# Fitting a minibinder to the strands of a single-stranded DNA-binding protein

How can a small protein grip a surface on which greasy, aromatic and polar side chains lie side by side? Covering the nonpolar groups releases water, but any polar group buried along with them needs a new hydrogen-bond partner. A site formed mostly by β-strands poses this problem on the single-stranded DNA-binding protein of Moraxella bovoculi.

Target sequence: MINSIILVGRLGQDPELYSFKNGSFITKFSVATSRYWNDRYTGARIQETEWHHIVANHILAKIAFQDFKKGDLVYIEGSLHYKKYRNQQNVEMYYTEIQAKQIYSL

The starting minibinder has 68 residues: DLSREEIEELVEALLRVANRMAREGKSASARAPFRVAQQLAKQAEDDESSLRPTRKGGQKSLTIERRQ

Computed backbone of the complex, before any changes:
Amino acid sequence: MINSIILVGRLGQDPELYSFKNGSFITKFSVATSRYWNDRYTGARIQETEWHHIVANHILAKIAFQDFKKGDLVYIEGSLHYKKYRNQQNVEMYYTEIQAKQIYSL
Amino acid sequence: DLSREEIEELVEALLRVANRMAREGKSASARAPFRVAQQLAKQAEDDESSLRPTRKGGQKSLTIERRQ
Repeated sequence: MINSIILVGRLGQDPELYSFKNGSFITKFSVATSRYWNDRYTGARIQETEWHHIVANHILAKIAFQDFKKGDLVYIEGSLHYKKYRNQQNVEMYYTEIQAKQIYSL
Repeated sequence: DLSREEIEELVEALLRVANRMAREGKSASARAPFRVAQQLAKQAEDDESSLRPTRKGGQKSLTIERRQ
């Protein structure tokens, strides 16, 4: 089974650090990727931007928090995770994240 | 919107990442950024040489949606 994501894109905001009682921490940030094409019927140039939520753990969290800033072009390799929880009305709520395995500024 | 110059700079940066991974003892991991660099360079070459519809160079990373 394979779950592997590679992104090259720009940070939307400075990374945010989250600390836990056991001394561990994570860093979260968003990476934008854009694609462009011309509408084949109108000829207009269209841009579509997608935002990816990245979570880096302990070692990568420190690197991201110290070295990444808003607007940086970055390389992210990781895995895609669908997160689910049920609210009090027993409704499934969905969100996604990419758990980073490799991060580099470009 | 990536110009040819921007694509070349990105390719060079990705090759630097691959070299950095190799120096860190992660030579197998370096294959991924190397392949992305090759695909970007090929897309730029194809756009220049062919009568493609106005498809821009790929902004999206190599994801599972694209067959590999």

All structures and binding effects here are computed, and none of these binders has been made or tested. Each variant is built on and compared with the working design, the best one so far. At first this is the starting sequence, which has no reliable predicted placement on the target. All swaps are in the binder.

## The first helix and the binder's strands

What happens when Arg20, in the first helix, is swapped to Gln?

The swap is predicted to be neutral. It removes a positive charge and keeps a long polar side chain, but the binder's placement stays uncertain, so there are no contacts to compare. The working design is unchanged.

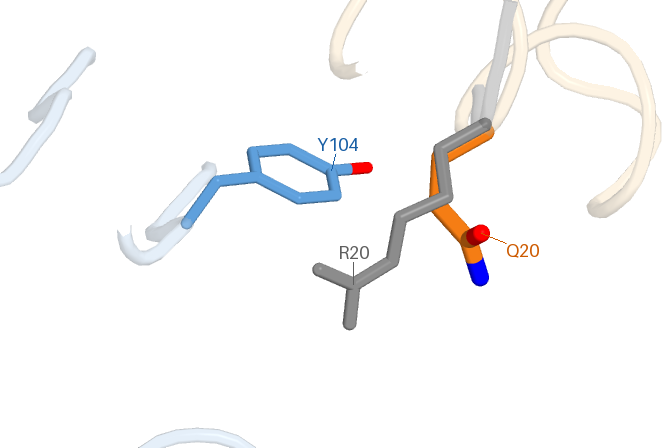
Arg20 to Gln near target Tyr104, with the old side chain in gray, the new one in orange and target residues in blue. Throughout, dashed lines are the polar contacts of just the one model drawn; the discussion ignores those that don't recur across predictions.

What about Glu24 to Arg in the first helix, with Thr54 to Ile and Leu62 to Gln in the two strands?

Computed binding goes down, and the variant is dropped. It reverses a charge, makes one strand greasier and makes the other more polar. Neither version docks convincingly, so contacts cannot show which swap matters.

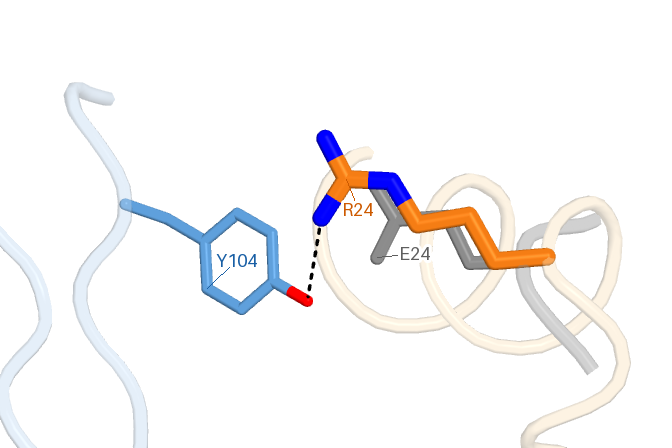
Glu24 to Arg, shown with target Tyr104.

How does the binder fare with Leu14 to Glu and Arg20 to Tyr in the first helix, plus Gln59 to Thr in the second strand?

This variant is expected to be a weaker binder and is set aside. Replacing leucine with a charged residue could disturb hydrophobic packing, but with three swaps and still no trustworthy placement, that is only a guess.

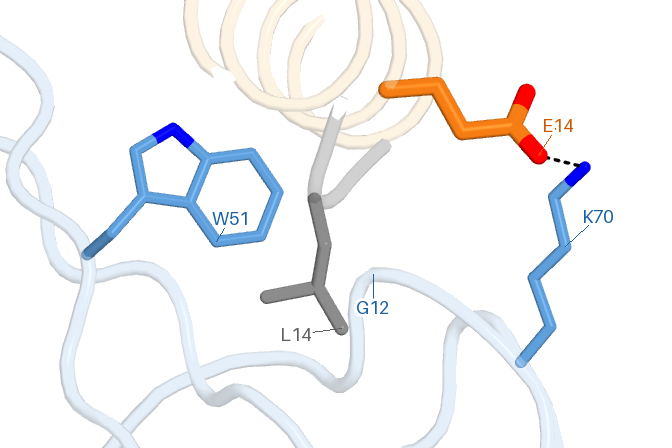
Leu14 to Glu with target Gly12, Trp51 and Lys70, the old binder overlaid on the new pose.

## Around the target's Tyr75, Gln102 and Tyr104

What does Pro33 to Ala do in the second helix?

Computed binding goes up sharply. The binder now takes a well-defined position, with Ala33 against the ring of target Tyr75. Proline lacks the backbone NH that a helix uses for hydrogen bonding, whereas alanine favors helices. The likely explanation is a more regular helix that presents a small nonpolar surface to the ring. This variant becomes the working design.

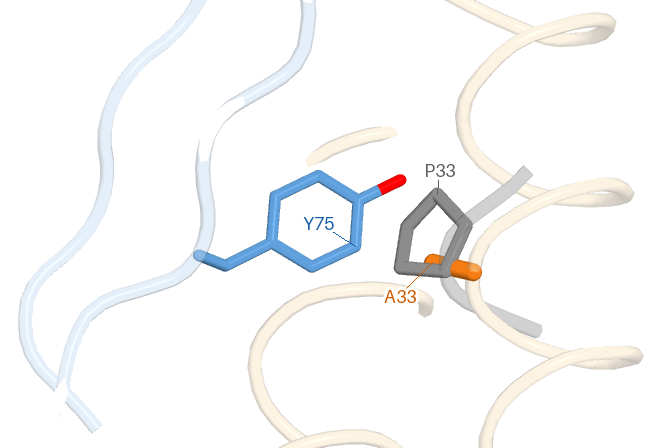
Pro33 to Ala beside target Tyr75.

And Lys26 to Thr, in the loop between the helices?

The swap is predicted to be strongly deleterious. Lys26 rests against target Gln102, while Thr26 makes no lasting contact with the target. Lysine's long, flexible chain can reach out from a loop, and the short, branched threonine probably cannot span the gap. Lys26 stays.

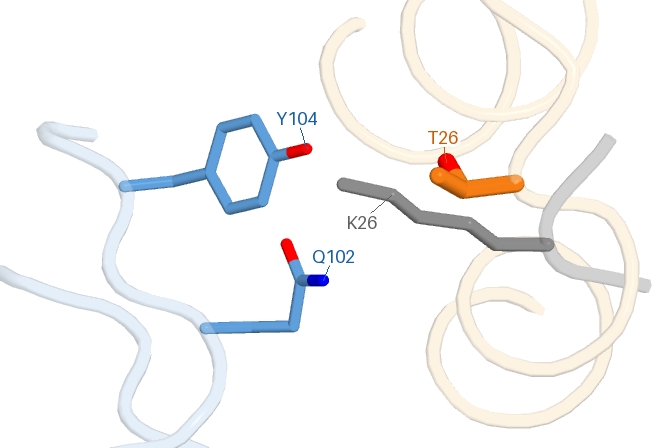
Lys26 to Thr with target Gln102 and Tyr104.

What follows from Glu24 to Ile, near the end of the first helix?

A much weaker binder is expected. Glu24 hydrogen-bonds to target Tyr104, and with isoleucine the whole binder loses its reliable placement. A carboxylate is a good partner for a tyrosine hydroxyl, and a hydrocarbon side chain cannot replace it. That bond plausibly helps position the binder, and Glu24 is kept.

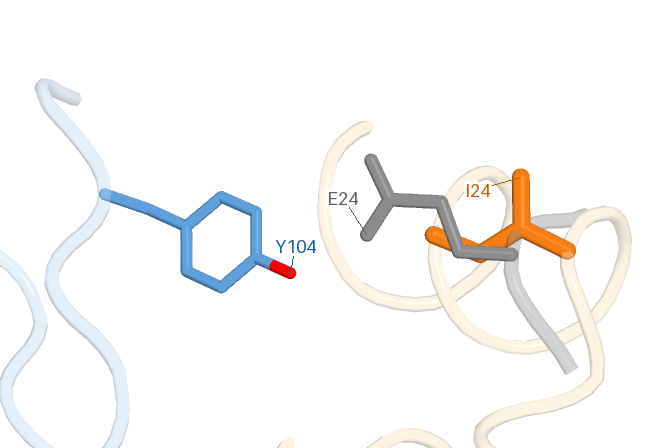
Glu24 to Ile next to target Tyr104.

## The second helix and the periphery

What if the second helix takes Ala32 to Ser, Arg35 to Ala and Gln38 to Glu together?

Computed binding hardly changes, although the binder shifts on the target. Ser32 only grazes target Ile6 and Tyr75, as Ala32 does, and positions 35 and 38 have no persistent target contact in either version. These side chains seem to contribute little directly. The swaps are not adopted.

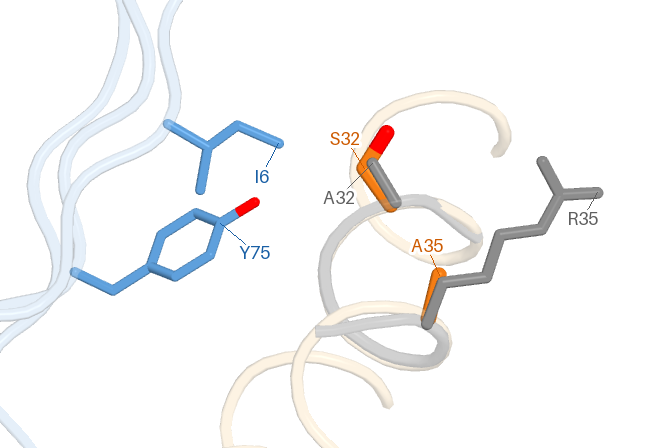
Ala32 to Ser and Arg35 to Ala, with target Ile6 and Tyr75.

How do Leu2 to Met in the N-terminal loop, Glu12 to Arg in the first helix and Lys56 to Arg in the first strand act together?

They are predicted to be beneficial, and all three are carried forward. None of these positions holds a steady contact with the target, before or after. The new contacts appear elsewhere: binder Ile64 packs against target Glu48, and binder Glu65 hydrogen-bonds to target Trp51. The effect may therefore be indirect, through the way the binder's tail lies, and no single swap can be credited.

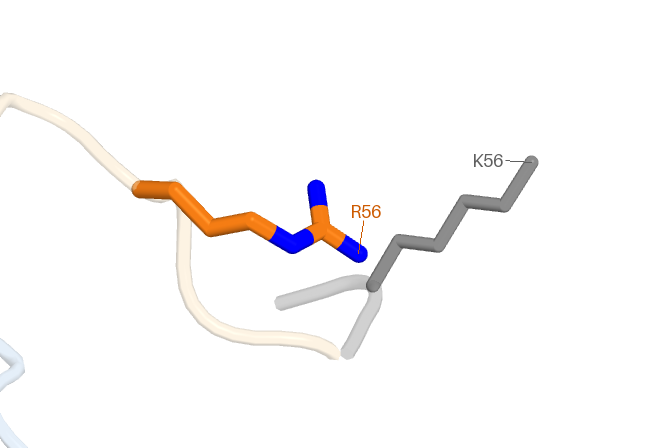
Lys56 to Arg, with the old binder overlaid on the new pose and no target residue close enough to draw.

What comes of Gln38 to Glu and Leu40 to Val in the second helix, with Ser50 to Val in the first strand?

The result is expected to be a stronger binder, and it becomes the working design. Again the swapped residues make no sustained target contact. The binder shifts, bringing its Val36 against target Tyr75. It also gives up backbone hydrogen bonds from its Leu62 to target Arg45 and Gln47, and from its Ile64 to target Gln47. Better nonpolar packing on the tyrosine may outweigh the lost strand pairing, though the responsible swap is unclear.

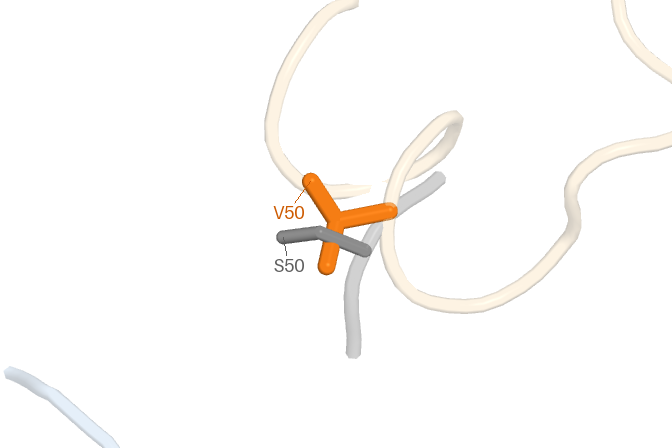
Ser50 to Val, with no target residue near enough to draw.

## The N-terminus and the face of the first helix

What is the effect of Asp1 to Ala at the N-terminus, Leu10 to Val in the first helix and Lys26 to Tyr in the loop?

Computed binding falls steeply. Ala1 keeps the packing and backbone hydrogen bond that Asp1 makes with target Tyr36, but it cannot form the salt bridge to target Arg45. Tyr26 still lies against target Gln102, but lacks the hydrogen bonds that Lys26 now makes to Gln102 and Tyr104. Val10 packs against target Leu73, where Leu10 only brushes Val8, Leu73 and Leu106. The lost polar interactions are the likeliest cause, though their shares cannot be separated. The variant is discarded.

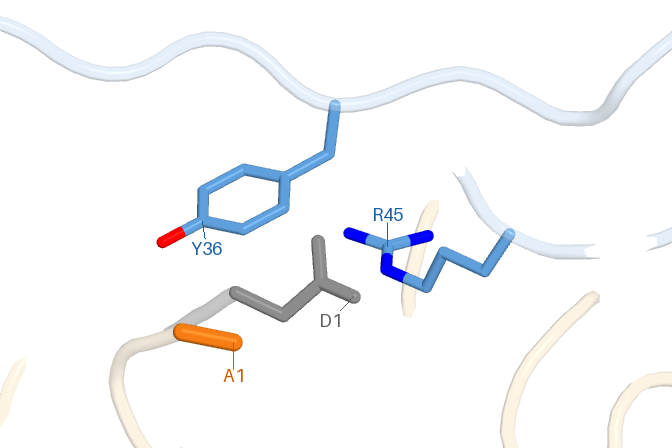
Asp1 to Ala with target Tyr36 and Arg45.

What does Arg20 to Gln do in the present working design?

It is predicted to be neutral here too. Both residues lie against target Tyr104, which suggests that this contact depends on the side chain's carbon stem more than on its charge. Arg20 remains.

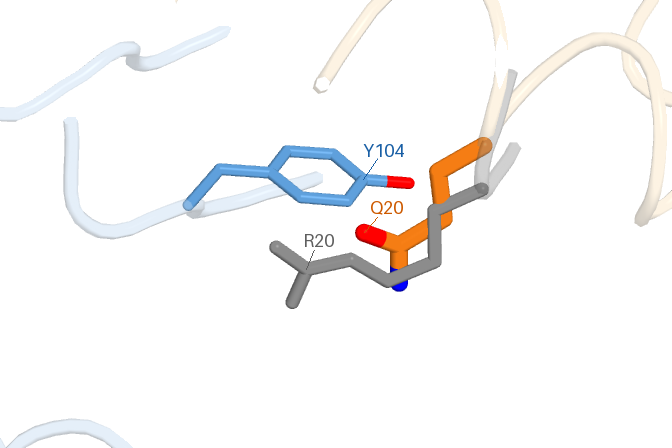
Arg20 to Gln alongside target Tyr104.

What about Leu14 to Phe and Glu24 to Leu in the first helix, with Ala33 to Leu in the second?

The combination is predicted to be highly deleterious, and no dependable placement remains. In the working design, Leu14 packs against target Tyr75 and Leu106, Ala33 sits on Tyr75, and Glu24 hydrogen-bonds to Tyr104. Larger residues at 14 and 33 may crowd Tyr75, but losing the Glu24 bond could be enough, as the earlier isoleucine swap suggests. None of the three is kept.

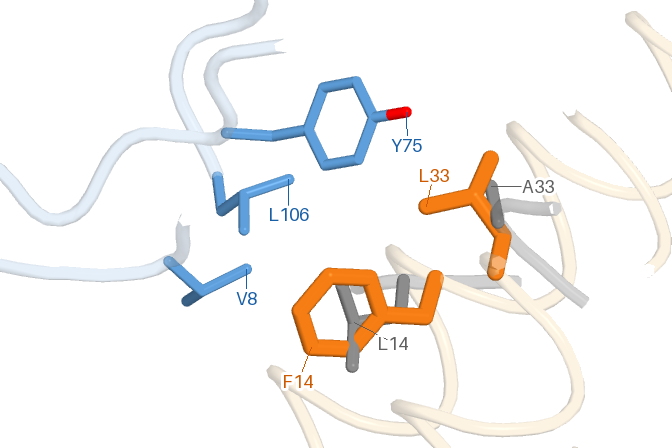
Leu14 to Phe and Ala33 to Leu, with target Val8, Tyr75 and Leu106.

And if Leu14 to Phe comes instead with Asp1 to Tyr and Ala13 to Gln?

This is also expected to be a far weaker binder, with no reliable placement, and it is dropped. Tyrosine removes the charge that pairs Asp1 with target Arg45. Glutamine puts a larger, polar group where Ala13 meets target Leu106, and phenylalanine adds bulk next door. Phe14 is common to this variant and the previous one, but it is never tried alone, so its role remains uncertain.

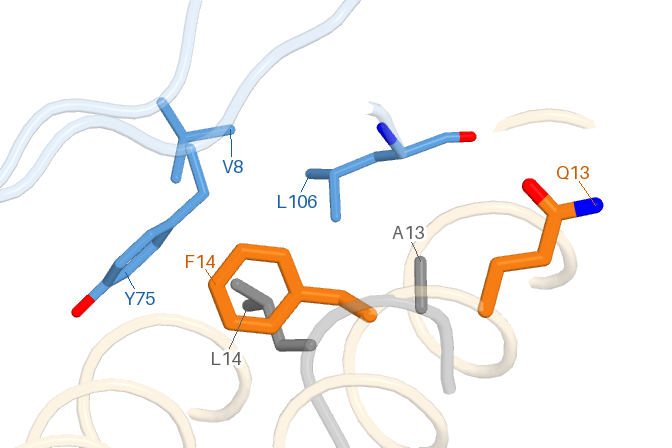
Leu14 to Phe and Ala13 to Gln, with target Val8, Tyr75 and Leu106.

## Along the second helix and its neighbors

What does Glu48 to Gly do in the binder's loop after the second helix?

Computed binding goes up, and the swap joins the working design. Neither residue has a steady contact with the target, so contacts do not explain the gain. Glycine removes a negative charge and permits backbone angles that other residues disfavor, which might help the loop turn.

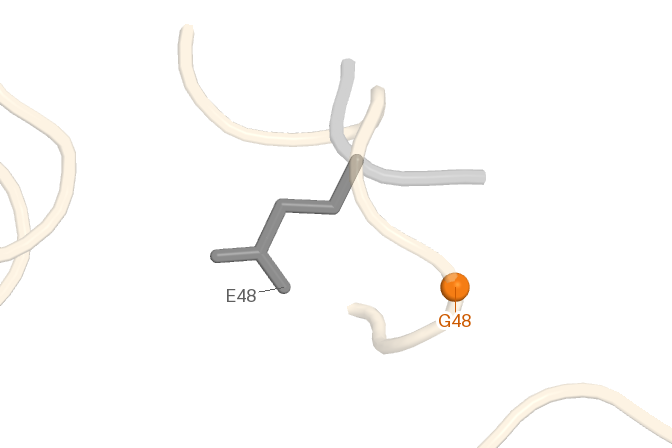
Glu48 to Gly, with the old binder overlaid on the new pose and no target residue within drawing range.

What happens with Glu38 to Gln, which restores the starting residue?

The swap is predicted to be neutral. Neither side chain engages the target, and the loss of binder Leu10's packing against target Val8 has little apparent cost. This suggests that Glu38 was not the main source of the earlier gain in which it took part. The working design keeps it.

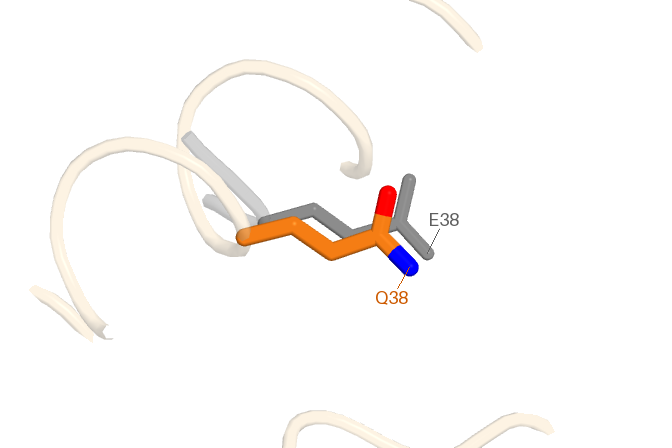
Glu38 to Gln, with no target residue close enough to show.

How does Ser29 to Leu fare, early in the second helix?

Computed binding drops a long way, and the binder's position becomes uncertain. The small hydroxyl of Ser29 hydrogen-bonds to target Glu77 and Gln102. Leucine cannot make those bonds and probably pushes a bulky hydrocarbon against polar groups that need partners. Ser29 stays.

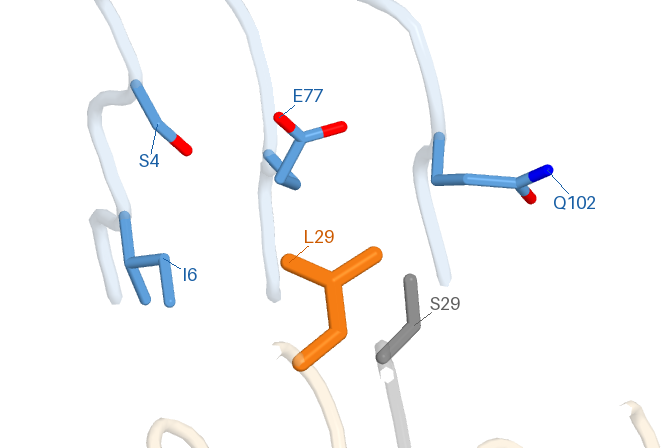
Ser29 to Leu with target Ser4, Ile6, Glu77 and Gln102.

What results from Met21 to Ile and Glu24 to Ser in the first helix, with Ala33 to Ile in the second?

A much weaker binder is expected, so the variant is not kept. Met21 spans target Tyr75 and Tyr104, whereas Ile21 reaches only Tyr104. Ser24, though polar, appears too short to bond to Tyr104. Ile33 touches both tyrosines, but other contacts disappear: binder Leu14 leaves Tyr75, Arg20 leaves Tyr104, and Lys26 loses its hydrogen bond to Tyr104. The branched isoleucines may disturb the fit, although the missing Glu24 bond could account for much of the loss.

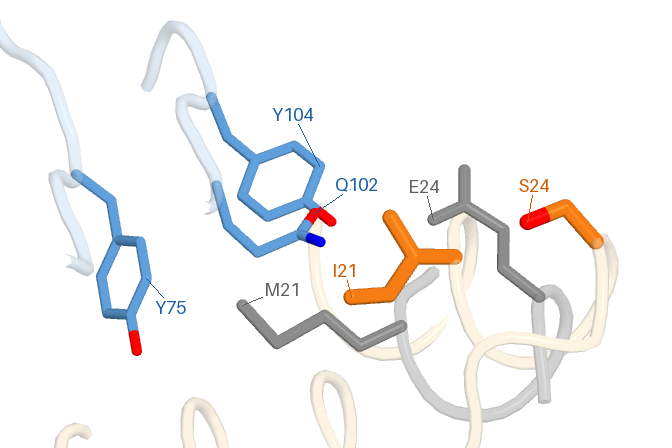
Met21 to Ile and Glu24 to Ser, with target Tyr75, Gln102 and Tyr104.

## The whole interface

The best design overall is the variant that introduced Gly48. It carries Leu2 to Met, Glu12 to Arg, Pro33 to Ala, Gln38 to Glu, Leu40 to Val, Glu48 to Gly, Ser50 to Val and Lys56 to Arg. It has a confidently modelled interface and is expected to be a far stronger binder than the starting design.

Its sequence: DMSREEIEELVRALLRVANRMAREGKSASARAAFRVAEQVAKQAEDDGSVLRPTRRGGQKSLTIERRQ

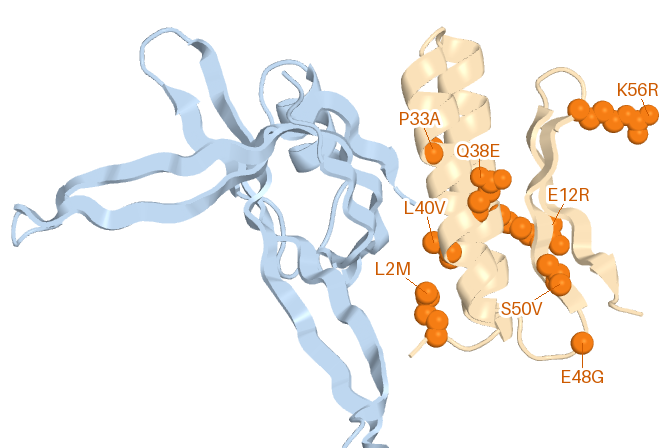
The final complex, with the target in pale blue, the binder in pale orange and side chains that differ from the start as orange spheres.

What does this target want from a binder? The predictions favor two helices that lay small or medium nonpolar side chains across its strands. Binder Leu14, Met21, Ala33 and Val36 surround target Tyr75, with Val36 also reaching Ile6. Val17, Met21 and Arg20 cover target Tyr104, while Ala13 and Leu14 meet Leu106, and Leu10 meets Val8.

They also favor polar partners of the right length around that patch. Binder Glu24 bonds to target Tyr104, Lys26 reaches Gln102 and Tyr104, and the small Ser29 bonds to Glu77 and Gln102. Asp1 adds a salt bridge to target Arg45 and contacts Tyr36, though it is changed only alongside other residues.

The clearest things to avoid, by these predictions, are proline at 33, a hydrocarbon side chain at 24 or 29, and a short one such as threonine at 26. Extra bulk at 13, 14 or 33 is suspect, but that evidence comes only from combined swaps. Positions 20 and 38 tolerate glutamine, and residues away from the interface can still raise computed binding, perhaps by changing how the binder sits.